# Substitutions in a minibinder against XisI

The target is the XisI protein from Cyanophyceae.

Target sequence: MDRLEQYRSTLETVLNEHAQLAAQVRAEHPNAPDTPAETIAICDPKTDNYLLITTGWTSKQRIHSILAHFRIINASICIEWNGIENLIEDLIDRGIPATAFLQATAQHPPRSTALQ

Starting binder: GKRFGAKLSKKEVKEKALKLFQDFYDNNDFSDEDKKKYLELMEEFKNLGDDLTSDMFYSFILKFYDALEDNDGGKDISFLHNLYILLKRMR

The two are predicted to dock like this:
């Protein structure tokens, strides 16, 4: 498997594990109310975009949040957004070299101070 | 199994969860009413004691989902997913 295919496969596997984690936690507590939102991995190798999102509704408001977003650009993995603890470390532990990762120019939603 | 990190004691889980709640509180603009809701939930969580069970922790995560009622969908709610990770790491 070439390097880029390995990156794609690893991103997809890890993001799907995180999507499955949320469902597993819910299933382990069957007597609790259902959470109103679901967590979904969206992996598109055609555009090399790899996302984890939470989407749905509470009884009161819309839930819609990008939890993580990676792109493969020029043989590097661009971190467009990441709010998940240890996610990059897990990807590295799965065989992606730490040097493959690049931060986007804005590390958080653009507010007054986050540009680097 | 899955690699979400090393197992943690209940005390460690509680400390890390409180940091996630505090970070969410500090990094967002809230109305005075929402500030009060979040501070009350954080205090309630502190008061659960050292015998935190999986069911108690999950029920508390649901309380935080409910408390989002006064916020638009633009806030970063990754901390709720990070709470699920902590739940799986708890001994």
């Amino acid at each position: 498997m070439d390097r880029l295919e390995q990156y794609r496969s690893t991103l997809e596997t890890v993001l799907n594990e995180h999507a499955q984690l949320a469902a597993q936690v819910r299933a382990e507590h069957p007597n609790a109310p259902d959470t109103p939102a679901e967590t979904i991995a969206i992996c598109d190798p055609k555009t090399d975009n790899y996302l984890l999102i939470t989407t749905g509704w509470t009884s009161k408001q819309r839930i819609h949040s990008i939890l993580a977003h990676f792109r493969i650009i020029n043989a590097s993995i661009c971190i467009e957004w990441n709010g998940i603890e240890n996610l990059i470390e897990d990807l590295i532990d799965r065989g992606i070299p730490a040097t493959a990762f690049l931060q986007a120019t804005a590390q958080h939603p653009p507010r007054s101070t986050a540009l680097q | 199994g899955k690699r979400f990190g090393a197992k943690l004691s209940k005390k460690e889980v509680k400390e890390k969860a409180l940091k996630l709640f505090q970070d969410f509180y500090d990094n967002n603009d809230f109305s005075d009413e929402d500030k009060k809701k979040y501070l009350e939930l954080m205090e309630e969580f502190k008061n659960l004691g050292d015998d935190l069970t999986s069911d108690m922790f999950y029920s508390f995560i649901l309380k935080f989902y409910d408390a989002l009622e006064d916020n638009d969908g633009g806030k970063d709610i990754s901390f709720l997913h990070n709470l699920y990770i902590l739940l799986k790491r708890m001994r």

All structures and outcomes here are computed: each design is judged by a predicted interface score, never by experiment.

## Design 1: N71L

Binder loop residue N71 hydrogen-bonds through its backbone to target Q61. With leucine there, the score is essentially unchanged, so the starting binder remains the parent. L71 only grazes target Q61 and I63, while binder E69 gains a backbone bond to Q61 that may compensate.

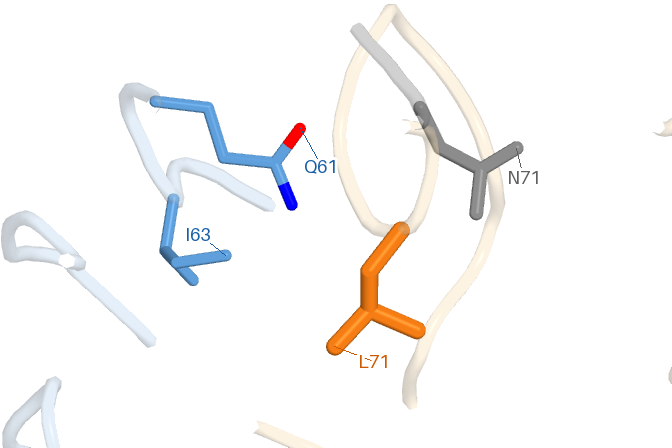
N71L beside target Q61 and I63, with the old side chain in gray, the new one in orange and target residues in blue. Here and below, any dashes link polar atoms that lie close in one sampled model; the text counts only contacts that most of the models share.

## Design 2: K2G/G73D

Binder K2 has no stable target contact, and G73 only brushes target R62 and H64. The design scores level with the parent and is set aside. Neither new residue engages the target, which may explain the indifference.

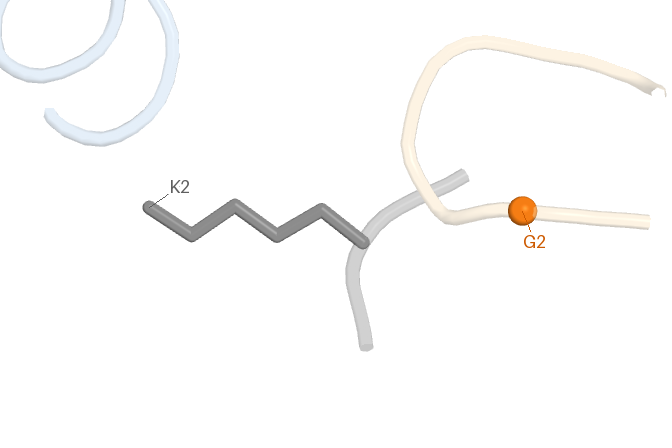
K2G, with no target residue close enough to draw.

## Design 3: F4M/E69M/N82H

Binder F4 rests on target H18 and L21, and E69 on K60. In helix 4, N82 hydrogen-bonds to the backbone of target G83 and E85.

By the score, this design is far inferior. The pose shifts, M4 loses contact, M69 meets target P33, and H82 keeps only the bond to G83. Histidine may fit this backbone less well than a compact amide, though the three substitutions cannot be separated.

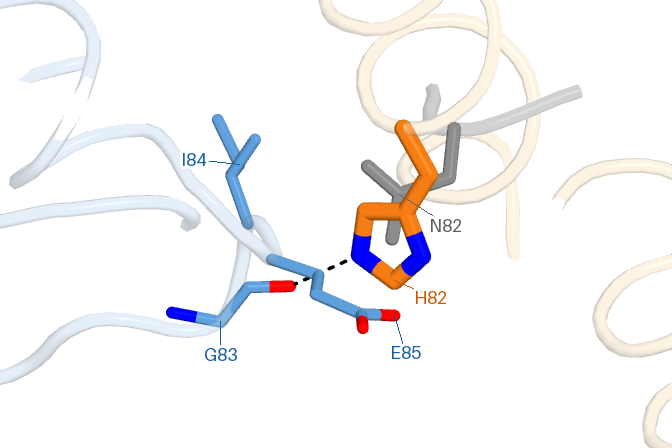
N82H with target G83, I84 and E85.

## Design 4: R3Q/L62F/I85F

Binder R3 has no lasting contact, L62 in helix 3 lies against target P33 and T35, and I85 in helix 4 skims H18, L21, I84 and E85. The combination proves far inferior to the parent. Q3 makes only glancing contacts, F62 retains P33 alone, and F85 reaches L21 and N86. The added rings may be too bulky, but the contacts do not clearly explain so large a drop.

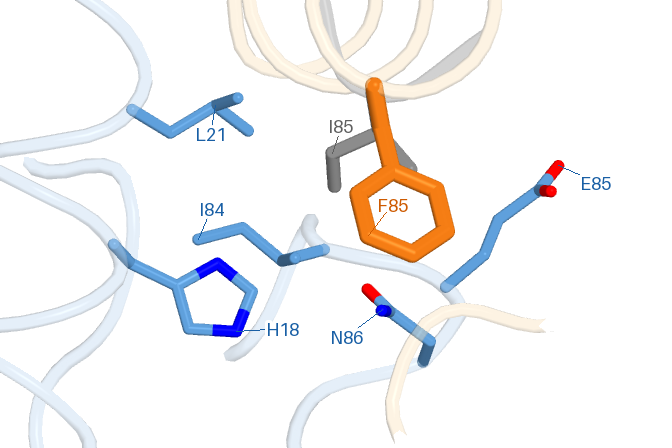
I85F among target H18, L21, I84, E85 and N86.

## Design 5: L20K/S54L/E69N

Binder L20 in helix 1 grazes target E85, S54 in helix 3 hydrogen-bonds to H29, and E69 leans on K60. The score hardly moves, and the parent stays. K20 forms a salt bridge with E85 and N69 a backbone bond to Q61, but L54 cannot keep serine's hydrogen bond. Gains and losses may cancel.

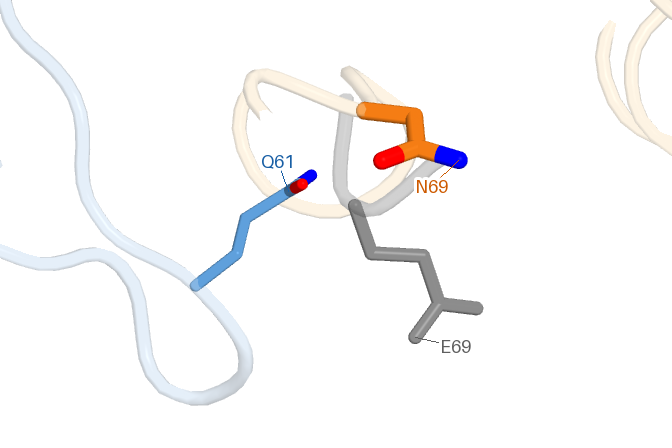
E69N beside target Q61.

## Design 6: S78T

Binder S78, in helix 4, sits against target G83. Threonine is superior by the score, and this design becomes the parent. T78 still meets G83, while binder I77 gains contact with target L67 and R3 with E17. The extra methyl group plausibly settles the helix more snugly into this largely nonpolar patch.

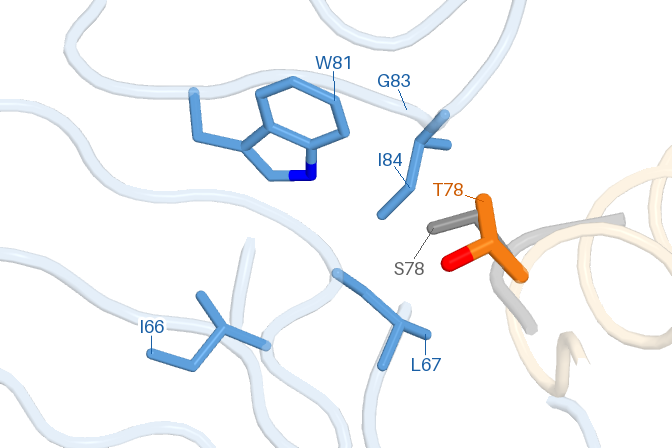
S78T with target I66, L67, W81, G83 and I84.

## Design 7: G5Y/Y84F/I85V

Binder G5, in the N-terminal loop, is barely within reach of target D90. In helix 4, Y84 covers target L21, A22 and V25, and I85 contacts H18.

The score rates this design superior, and all three substitutions carry forward. In a shifted pose, Y5 hydrogen-bonds to target H18 and D90, F84 lies on A22, V25 and R26, and V85 meets L21. Binder G1 now bonds to target D90, R3 forms a salt bridge with D93, and F4 moves onto N86. Anchoring the loop on this acidic surface probably helps, although no single substitution can take the credit.

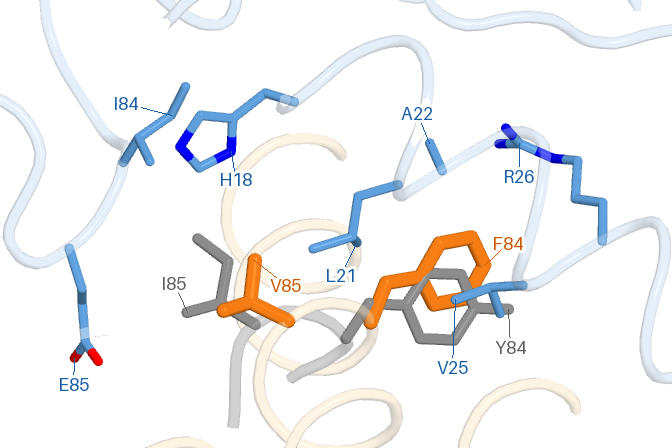
Y84F and I85V with target H18, L21, A22, V25, R26, I84 and E85.

## Design 8: R3I

In the new parent, binder R3 pairs with target D93. Isoleucine gives an inferior score. I3 finds no stable partner, the pose shifts, and binder F4 and Y5 lose contacts with target N86, E89 and D90. The charge pair appears to hold the neighboring loop residues in place.

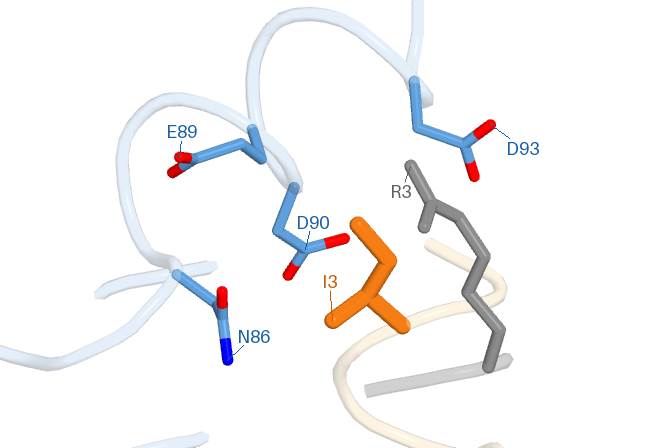
R3I near target N86, E89, D90 and D93.

## Design 9: L87V

Binder L87, in helix 4, nestles against target V25 and H29. The valine design is far inferior by the score. V87 scarcely reaches either residue, and the binder's N-terminal loop also loses contacts with target E89, D90 and D93. Valine is one carbon shorter, so it likely leaves a gap that loosens the wider interface.

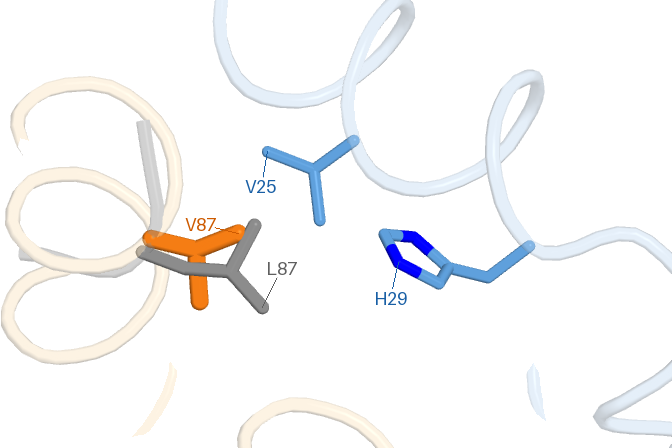
L87V facing target V25 and H29.

## Design 10: F4G/N71S

Binder F4 lies across target N86, E89 and D90, while N71 only brushes Q61. This pair scores as inferior to the parent. G4 merely grazes D90, S71 has no stable contact, and the bonds from binder R3 to target D93 and from Y5 to D90 disappear. Losing the ring is the likelier cause, since position 71 tolerated leucine earlier.

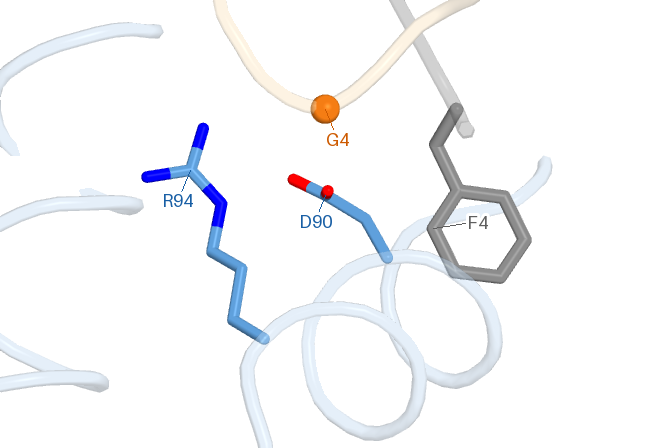
F4G near target D90 and R94.

## Design 11: G1K/R3F/Y58A

Binder G1 hydrogen-bonds to target D90, R3 pairs with D93, and Y58 in helix 3 spans V25, H29 and A32. The result is inferior by the score. The pose shifts, K1 and F3 make no lasting contact, and the small A58 no longer reaches V25. Losing the arginine could be enough, as R3I suggests, so the cost of Y58A is unclear.

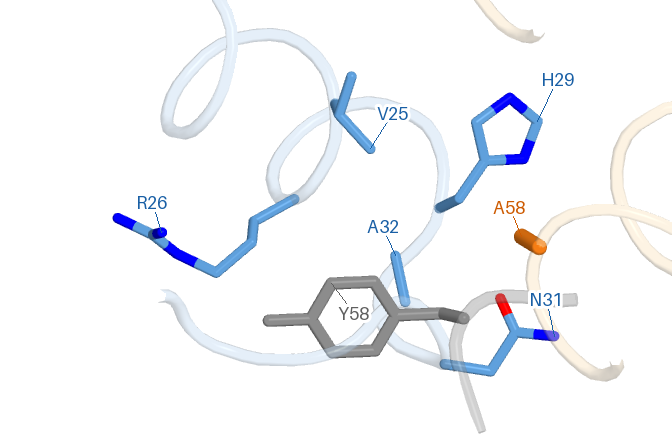
Y58A with target V25, R26, H29, N31 and A32.

## Design 12: R3Q

Glutamine replaces the binder arginine that pairs with target D93, this time as a lone substitution. The score marks it inferior. Q3 has no stable contact, binder G1 loses a bond to target D90, and F4 trades N86 and E89 for E17 and H18. Polarity alone seems insufficient without arginine's charge and reach.

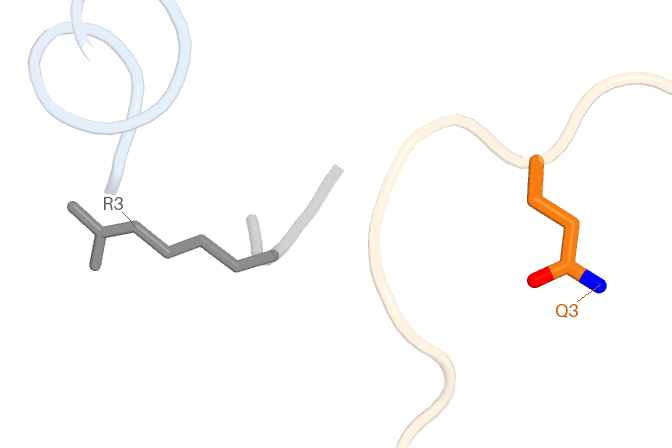
R3Q, with no target residue near enough to be shown.

## Design 13: G1L/K88R

Binder G1 bonds through its backbone to target D90. K88, in helix 4, lies along target L21 and V25 and forms a salt bridge with E28. Together the substitutions are inferior by the score. R88 keeps those contacts and adds a hydrogen bond to Q24, whereas L1 disengages. The detached terminus may be responsible, but neither substitution is tested alone.

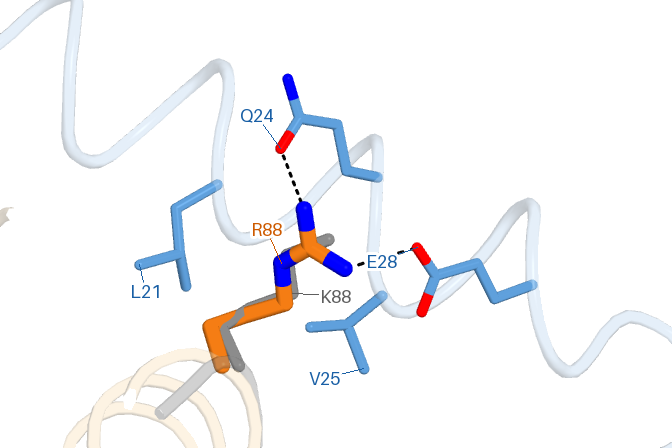
K88R with target L21, Q24, V25 and E28.

## Design 14: D55N/E69A

Binder D55 skims target H29, and in this parent E69 forms a salt bridge with K60. The design is comparable in score and is not kept. N55 still only skims H29, and A69 makes a backbone bond to target Q61. The K60 salt bridge thus looks dispensable.

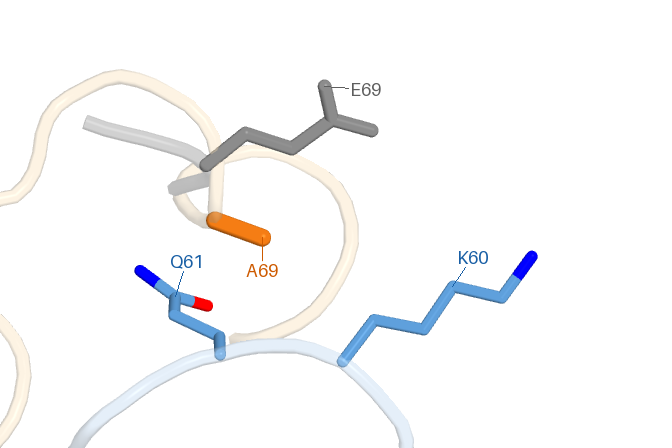
E69A with target K60 and Q61.

## Design 15: G1E/T78I/F84M

Binder G1 bonds to target D90, T78 touches G83 and I84, and F84 covers A22, V25 and R26. The score is about even with that of the parent, which stays. I78 contacts target L67, W81 and G83, and M84 meets L21 and V25, so both sites seem to accept other nonpolar side chains. E1 gives up the D90 bonds, which are therefore either nonessential or offset here.

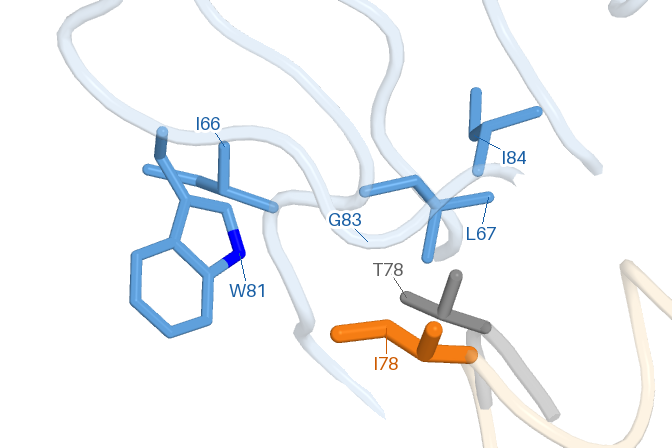
T78I among target I66, L67, W81, G83 and I84.

## Design 16: G73K/G74D

Near the start of helix 4, binder G73 has no stable contact, and G74 makes a backbone hydrogen bond to target S65. This design is superior by the score and replaces the parent. D74 hydrogen-bonds to S65, while K73 only grazes target Q61 and S65. Aspartate suits a serine hydroxyl, and replacing two flexible glycines may steady the helix, but their shares are unresolved.

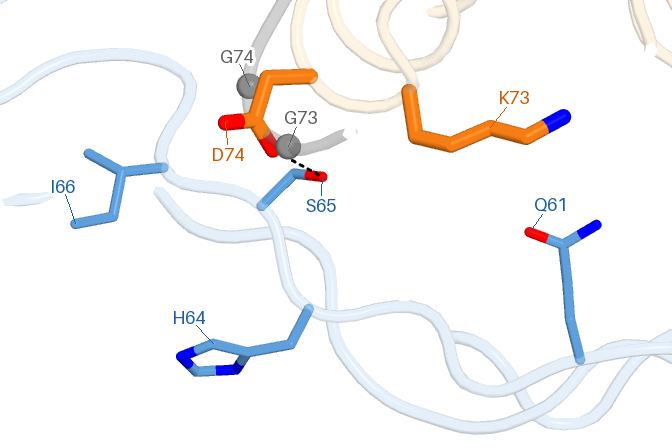
G73K and G74D with target Q61, H64, S65 and I66.

## The resulting binder

The best design carries G5Y/G73K/G74D/S78T/Y84F/I85V. It is far superior to the starting binder by the score, and its interface is predicted with confidence.

Final binder: GKRFYAKLSKKEVKEKALKLFQDFYDNNDFSDEDKKKYLELMEEFKNLGDDLTSDMFYSFILKFYDALEDNDKDKDITFLHNLFVLLKRMR

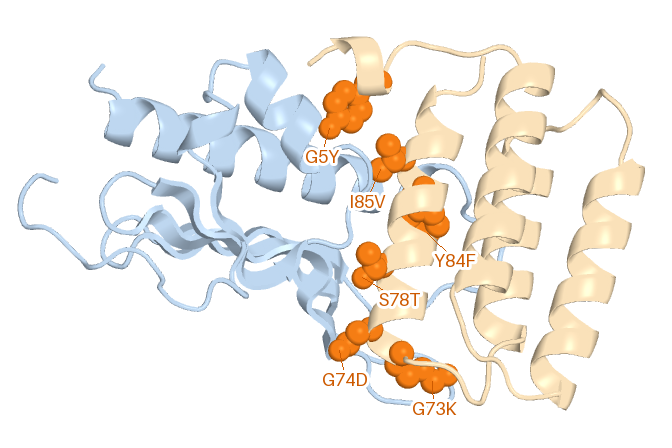
The final complex, with the target in pale blue, the binder in pale orange and substituted side chains as orange spheres.

## What the predictions favor against XisI

Binder helix 4 carries much of the modelled interface. The predictions favor leucine at 87 against target V25 and H29, a sizable nonpolar residue at 84, and threonine, or possibly isoleucine, at 78 against target G83. Binder I77, H81, V85 and Y58 extend the packing, while N82 bonds to the target backbone and K88 pairs with target E28, though none of these is tested alone.

In the binder's N-terminal loop, the predictions favor arginine at 3 for target D93, an aromatic ring at 4, and tyrosine at 5 bridging target H18 and D90. Near target S65, they favor K73 and D74 as a pair. Binder positions 69 and 71 appear tolerant.

They disfavor shortening binder L87 and removing the charge at 3. Designs that strip the ring from 4, put histidine at 82, or add phenylalanines at 62 and 85 also score lower, although only in combinations that leave the cause uncertain.